The binder covers a patch of β-strands and adjoining loops on an (S)-ureidoglycine aminohydrolase cupin domain-containing protein from unclassified Elusimicrobiota. Aromatic side chains cluster on this surface, with acidic residues nearby. All structures and binding changes here come from a computational model, and none is measured.

The target sequence is: MEIKVIKADKALVKELGMDSWPVWESPVTEFDWHYDDNETCLFLEGSVTVKNGASETAIEAGDIAVFPKGLACRWQVHKAVKKHYFFGPVAEKLAAR

The starting design, a 63-residue minibinder, is: GQQQESEEELRRIVRVAIELARRLKEDPNDAELRRALFRLIRRLRRAGYMTEEVREIIYEFAP

A model of the two together, with the target as the first chain:
């Protein structure tokens, strides 16, 4: 399972209404997680490394990240995070990328 | 040790998770609360004890 990371495009963000999604925040910390559903995120602030098995994915402010259902991982938050998030089917324009 | 949580213990864990979620909503930057909540959610998930309240907590607080 892979975490998809792409650079946010202002037009895409507005088209998908990402700026109206709920906000999640975290200080510098680390924790384990398991995703029960797909989660699409727009990172507004911060930086993280997400480890799943031997893979590591860096995500930072300005990124859109898609966490797939079933992913088991460990988050390392290097700079405090603020992000919009949405649970459910991945938008076609994000999935095509 | 191999221990299985009883349904009584799982119900108590859900009540604690609800309380931790309430406190975390009031203080979203409390890293210790977040880690404690996530550990309880992991225990409930591993036990297959996913009530509607637990699902709502997951959707609000998942990273």
């Amino acid at each position: 399972m892979e975490i998809k990371v792409i650079k946010a495009d202002k037009a895409l963000v507005k088209e998908l209404g990402m700026d109206s999604w709920p906000v999640w925040e975290s200080p510098v910390t680390e924790f384990d997680w398991h995703y029960d559903d797909n989660e699409t995120c727009l990172f507004l602030e911060g930086s993280v490394t997400v480890k799943n098995g031997a893979s590591e994915t860096a995500i930072e402010a300005g990124d859109i990240a898609v966490f797939p259902k079933g992913l088991a991982c460990r988050w390392q938050v290097h700079k405090a995070v603020k992000k919009h998030y949405f649970f459910g089917p991945v938008a076609e324009k994000l999935a095509a990328r | 040790g191999q221990q299985q949580e009883s349904e009584e213990e799982l119900r108590r864990i859900v009540r604690v998770a609800i309380e931790l979620a309430r406190r975390l909503k009031e203080d979203p930057n409390d890293a210790e609360l977040r880690r404690a909540l996530f550990r309880l959610i992991r225990r409930l998930r591993r036990a297959g004890y996913m009530t509607e309240e637990v699902r709502e907590i997951i959707y609000e607080f998942a990273p």

The binder lays its second helix along target residues Trp24 to Asp36, while its third helix and C-terminal tail meet the target's Trp24, Trp33, Trp75 and Phe87. Each variant is compared with its parent sequence, the best design so far.

With glutamine in place of Arg34, tyrosine in place of Met50 and phenylalanine in place of Tyr59, the binder should come out far behind the parent sequence. No reliable complex emerges. In the parent, Arg34 rests against target Trp24, Ser26 and Phe31 and hydrogen-bonds to the Glu25 backbone, a span that glutamine may be too short to cover. Met50 only grazes target Asp36, and Tyr59 lies on Phe87.

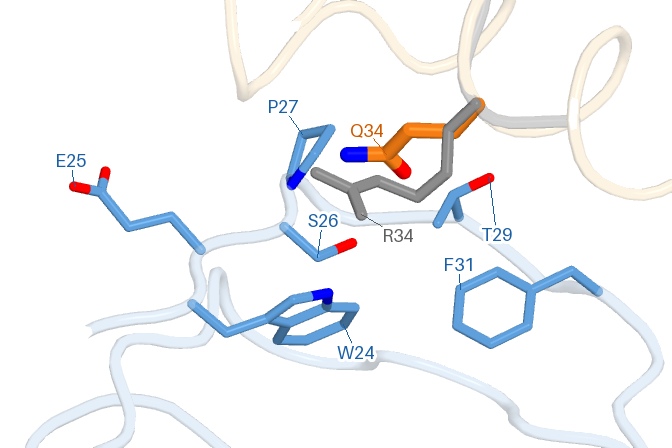
Glutamine (orange) in place of Arg34 (gray), overlaid on the parent's pose near target Trp24, Glu25, Ser26 and Phe31 (blue). The close-ups each come from a single predicted structure, whose polar contacts are dashed; a bond that most other predictions lack is treated as absent in the text.

Tyrosine in place of Arg35, with asparagine in place of Phe38, sends predicted binding sharply down. The model cannot settle on a placement. Arg35 bonds to the target's Glu30 backbone and Phe38 sits against Phe31 and Trp33, where small, polar asparagine is probably a poor substitute for a ring.

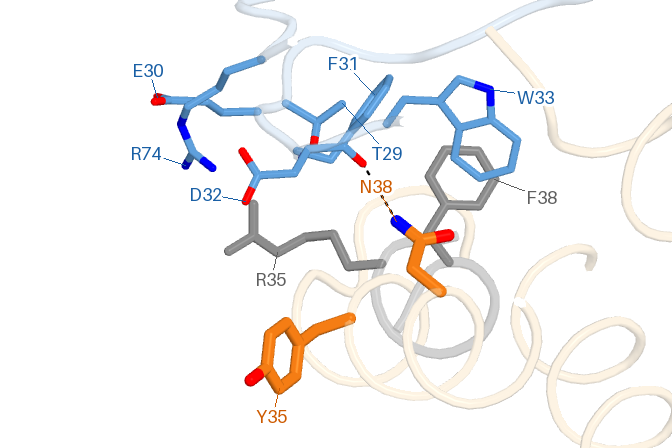
Tyrosine and asparagine in place of Arg35 and Phe38, near target Glu30, Phe31 and Trp33.

The variant with histidine in place of Arg34 and valine in place of Pro63 looks like a large step backward in the model, which finds no dependable arrangement. Besides Arg34, it gives up a terminal proline that nestles among target Trp24, Phe31, Trp33 and Trp75 and makes a backbone hydrogen bond to Tyr35. Proline's compact ring is well suited to aromatic faces.

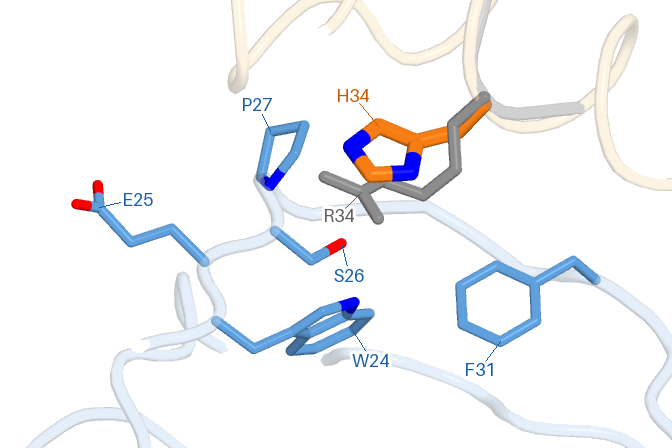
Histidine in place of Arg34, overlaid on the parent's pose near target Trp24, Glu25 and Ser26.

Asparagine in place of Gln2, lysine in place of Arg45 and glycine in place of Ala62 greatly lower predicted affinity. Position 2 stays clear of the target. Arg45, on the second helix, lies against target His34, bonds to its backbone and forms a salt bridge with Asp36; lysine keeps the charge but holds no steady contact, perhaps for want of the broad guanidinium group. Gly62 retains a backbone bond to target Trp24 but loses alanine's packing on Trp33 and Phe87. Binder Pro63 trades target Tyr35 for Lys83.

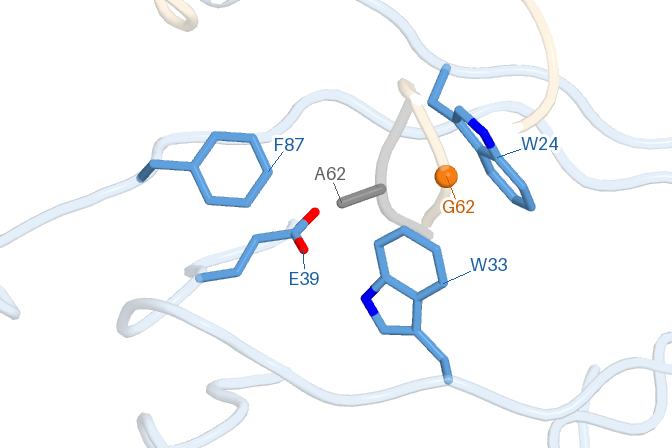
Glycine in place of Ala62, near target Trp24, Trp33 and Phe87.

Given tyrosine in place of Asn29, methionine in place of Arg34 and lysine in place of Phe61, the binder is expected to fall far behind its parent. Its position on the target becomes uncertain. Loop residue Asn29 merely brushes target Ser26 and Pro27, and Phe61 binds Trp24 through its backbone, so the contacts cannot single out a cause.

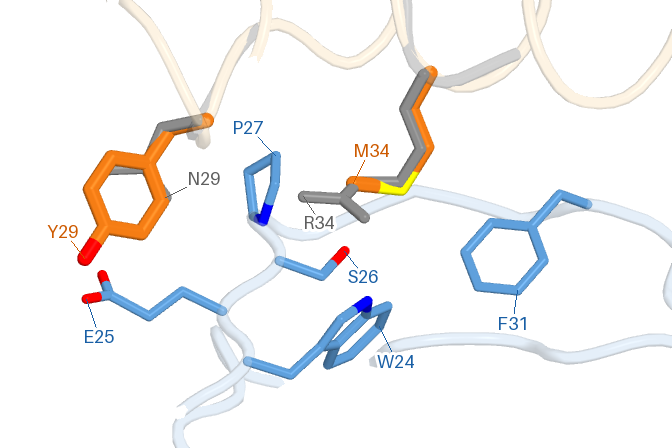
Tyrosine and methionine in place of Asn29 and Arg34, overlaid on the parent's pose near target Trp24, Ser26 and Pro27.

With histidine in place of Phe38 and valine in place of Tyr59, computed binding drops steeply, leaving no credible complex. Both changes shrink side chains that meet target rings, Phe31 and Trp33 for the first and Phe87 for the second, which plausibly weakens the nonpolar packing.

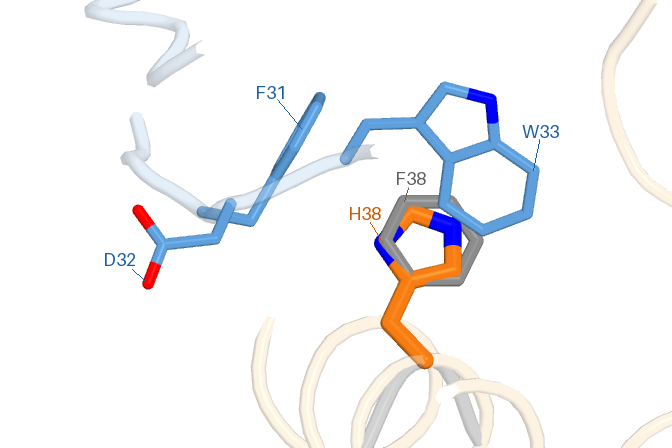
Histidine in place of Phe38, overlaid on the parent's pose near target Phe31 and Trp33.

Aspartate in place of Asn29, together with tyrosine in place of Pro63, looks like a major predicted setback. No binding mode stands out. Asn29 contributes little contact, whereas tyrosine may be too large for proline's niche among the target's aromatic rings.

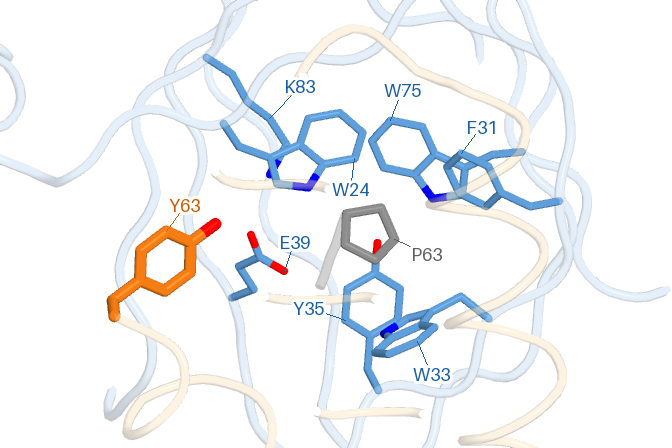
Tyrosine in place of Pro63, overlaid on the parent's pose near target Trp24, Phe31, Trp33 and Trp75.

The effect of valine in place of Phe61 and leucine in place of Pro63 is a far lower modelled affinity, again without a trustworthy structure. Leucine is nonpolar but lacks proline's closed ring and restrained backbone. Shape therefore seems to matter at this position, although proline is never changed alone.

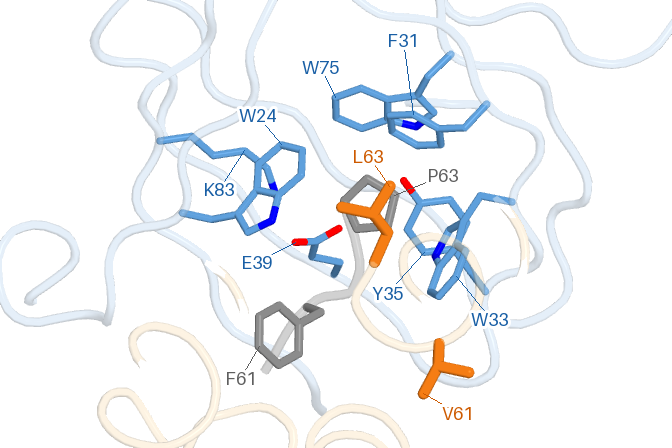
Valine and leucine in place of Phe61 and Pro63, near target Trp24, Trp33 and Trp75.

A variant with valine in place of Arg35 and tyrosine in place of Phe38 should come out ahead of its parent. Tyr38 preserves the ring packing against target Phe31 and Trp33 and adds a hydrogen bond to Trp24. Val35 forfeits the bond to the target's Glu30 backbone and only skims the surface, but it removes a positive charge close to target Arg74. Either change could account for the gain, and both pass into the new parent sequence.

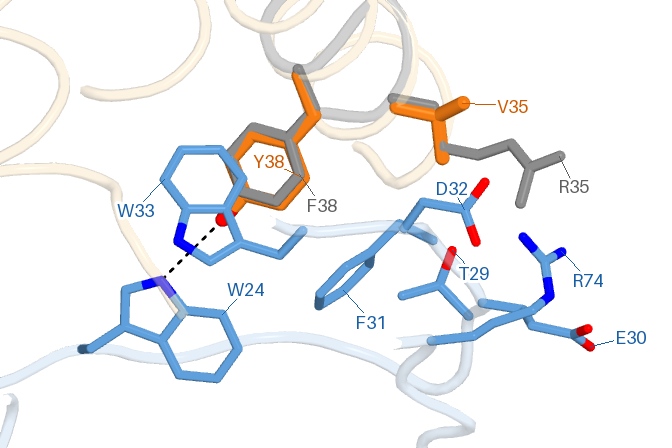
Valine and tyrosine in place of Arg35 and Phe38, near target Trp24, Phe31, Trp33 and Arg74.

With phenylalanine in place of Tyr38, leucine in place of Ile41 and leucine in place of Ala62, predicted binding is far down. The binder shifts. Position 38 loses target Trp24 and Phe31, position 41 loses Trp33, and position 62 loses Phe87. Binder Arg34, Arg45 and Ile58 also shed contacts, suggesting that the interface adjusts poorly to these new shapes.

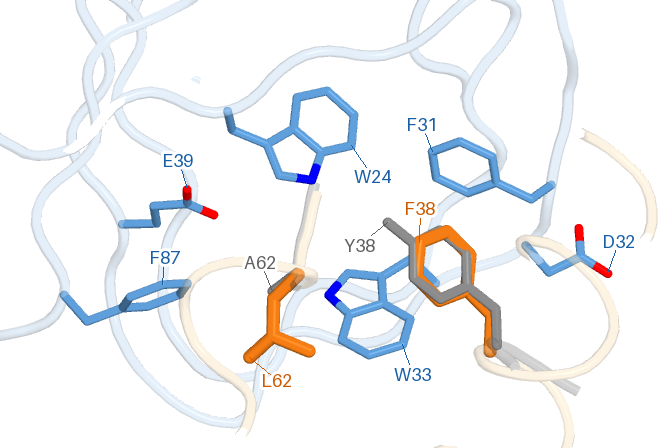
Phenylalanine and leucine in place of Tyr38 and Ala62, near target Trp24, Phe31, Trp33 and Phe87.

Asparagine in place of Pro28, threonine in place of Ala31 and leucine in place of Ala62 amount to a large step backward in the calculation. Asn28 gains a bond to the target's Glu25 backbone, Thr31 settles against Pro27 and Thr29, and Leu62 keeps alanine's partners. However, binder Arg34 and Tyr38 lose their contacts with target Trp24, and Ile58 leaves Trp33. The bulkier leucine may be wedging the surfaces apart.

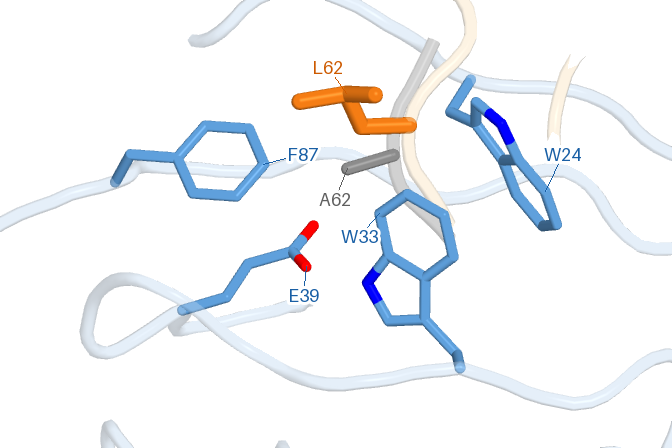
Leucine in place of Ala62, near target Trp24, Trp33 and Phe87.

Valine in place of both Arg42 and Ile58 reduces expected affinity greatly. Arg42 lies at the edge of target Asp32, whereas Val42 meets Trp33; position 58 touches Trp33 before and after. Losing a positive charge beside an aspartate may contribute, but the contacts do not explain so large a fall.

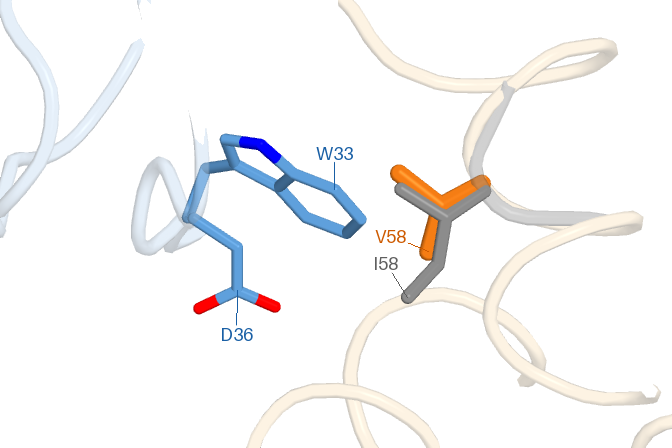
Valine in place of Ile58, near target Trp33 and Asp36.

With arginine in place of Pro28, methionine in place of Tyr38 and isoleucine in place of Arg45, the binder should trail its parent by a wide margin. The model yields no convincing complex. Pro28 is peripheral, but methionine lacks the ring and hydroxyl that Tyr38 presents to the target, and isoleucine cannot pair with target Asp36.

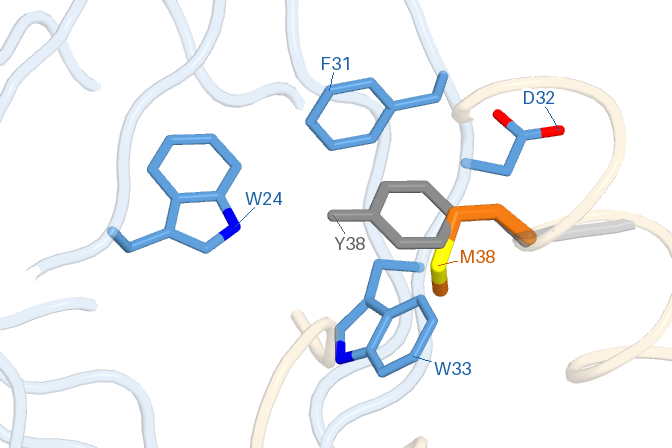
Methionine in place of Tyr38, overlaid on the parent's pose near target Trp24, Phe31 and Trp33.

For lysine in place of Arg42, asparagine in place of Tyr59 and glycine in place of Glu60, computed binding is much weaker. Lys42 finds no lasting partner. In the parent, Tyr59 and Glu60 both make backbone hydrogen bonds to target Tyr85, and Tyr59 covers Phe87; their replacements only graze the strand around Trp33. Asparagine and glycine favor helices poorly and may unsettle the end of the third helix.

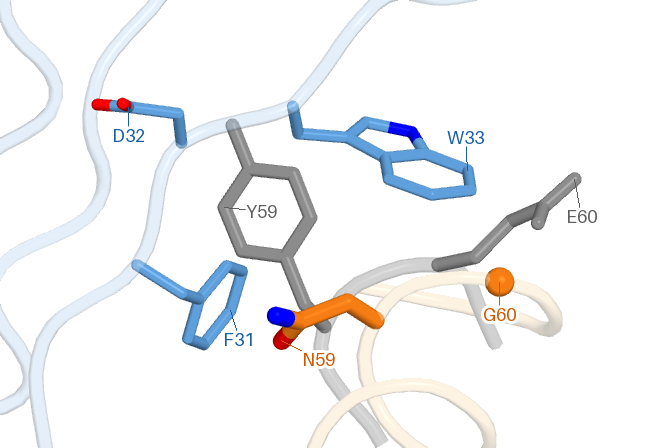
Asparagine and glycine in place of Tyr59 and Glu60, with the parent overlaid on the variant's pose near target Phe31, Asp32 and Trp33.

The variant with leucine in place of Asn29, leucine in place of Phe61 and glycine in place of Ala62 looks like an improvement in predicted binding. Leu29 turns a glancing contact with target Pro27 into nonpolar packing. Leu61 and Gly62 keep their backbone bonds to target Trp24, though glycine gives up Trp33 and Phe87. Since Gly62 also appears in a much poorer variant, its own effect is unclear. All three changes are carried forward.

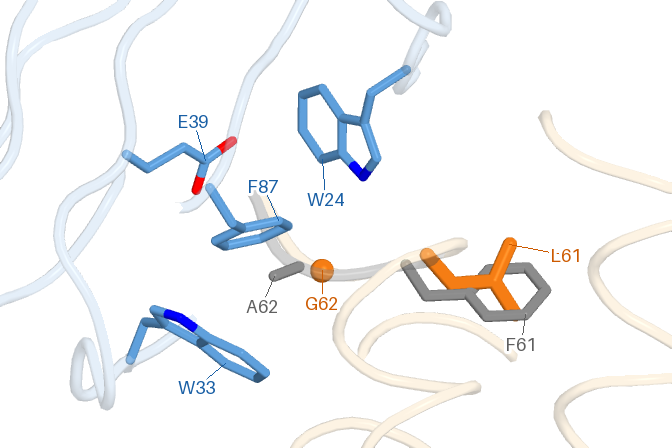
Leucine and glycine in place of Phe61 and Ala62, near target Trp24, Trp33 and Phe87.

Valine in place of Arg45 and arginine in place of Tyr59 lower modelled affinity. Arg59 retains tyrosine's contacts with target Tyr85 and Phe87. Val45 only brushes target His34, so the lost hydrogen bond and Asp36 salt bridge are the likelier cause.

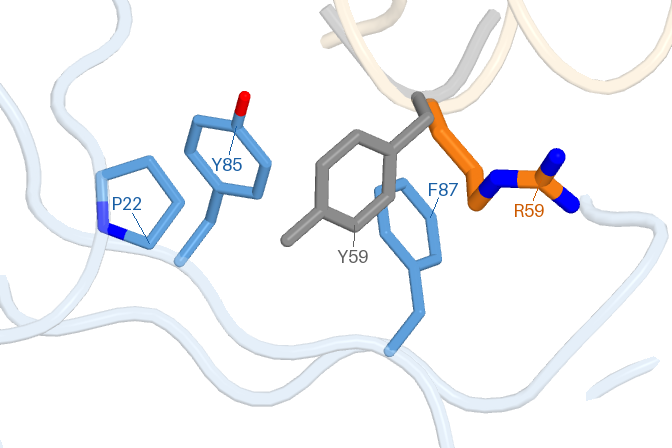
Arginine in place of Tyr59, near target Pro22, Tyr85 and Phe87.

With methionine in place of Arg34 and valine in place of Ile58, the binder is expected to come out level with its parent, which is retained. Met34 loses the bond to the target's Glu25 backbone but still lies along Trp24 and Ser26 and now reaches Pro27. Binder Leu29 and Ala31 add packing on target Ser26 and Pro27, perhaps in compensation, and Val58 stays on Trp33. Both changes appear tolerable here, despite their earlier presence in poor variants.

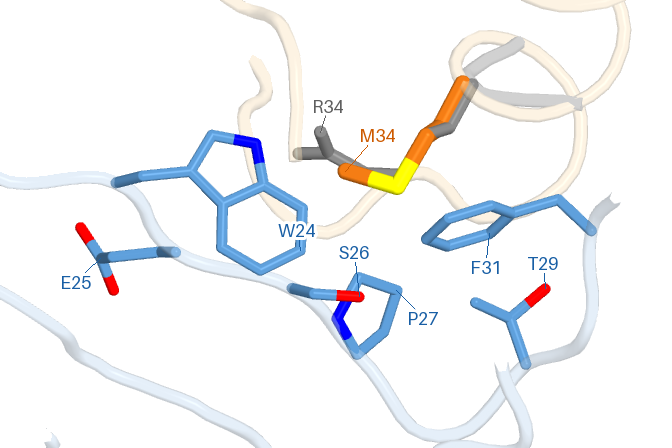
Methionine in place of Arg34, near target Trp24, Glu25, Ser26 and Pro27.

With serine in place of Gly1 and valine in place of both Arg45 and Ile58, predicted binding is down. Position 1 remains off the interface, Val58 still meets target Trp33, and binder Pro63 gains a backbone bond to target Lys83. Val45 makes only slight contact with target His34 and Asp36, again pointing to the missing arginine.

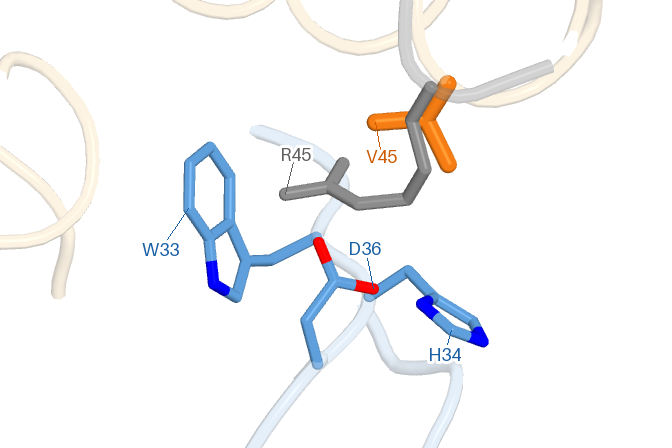
Valine in place of Arg45, near target Trp33, His34 and Asp36.

The best design carries Leu29, Val35, Tyr38, Leu61 and Gly62. It is predicted to bind better than the starting design, with a confidently modelled interface.

Its sequence is: GQQQESEEELRRIVRVAIELARRLKEDPLDAELRVALYRLIRRLRRAGYMTEEVREIIYELGP

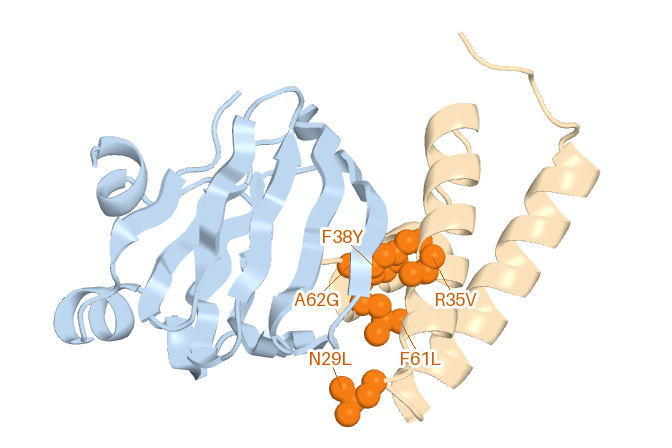
The final complex, with the target pale blue, the binder pale orange and the side chains that differ from the start as orange spheres.

The predictions favor close packing on the target's aromatic cluster. On the binder, this means a ring at position 38, preferably tyrosine bonding to target Trp24; proline at 63 among Trp24, Phe31, Trp33 and Trp75; and branched nonpolar side chains at 41 and 58 against Trp33. Position 62 suits a small residue, and the backbone at 59, 61 and 62 should stay within bonding reach of target Tyr85 and Trp24. Around this center, the model favors arginine at 45 for target His34 and Asp36, arginine at 42 for a salt bridge with Asp32, a long side chain at 34, leucine at 29 against Pro27 and valine at 35.

Because the changes come in groups, these preferences are inferences. The predictions argue against replacing binder Pro63 or Arg45, enlarging position 62, putting a small polar or nonaromatic residue at 38, and disturbing the end of the third helix.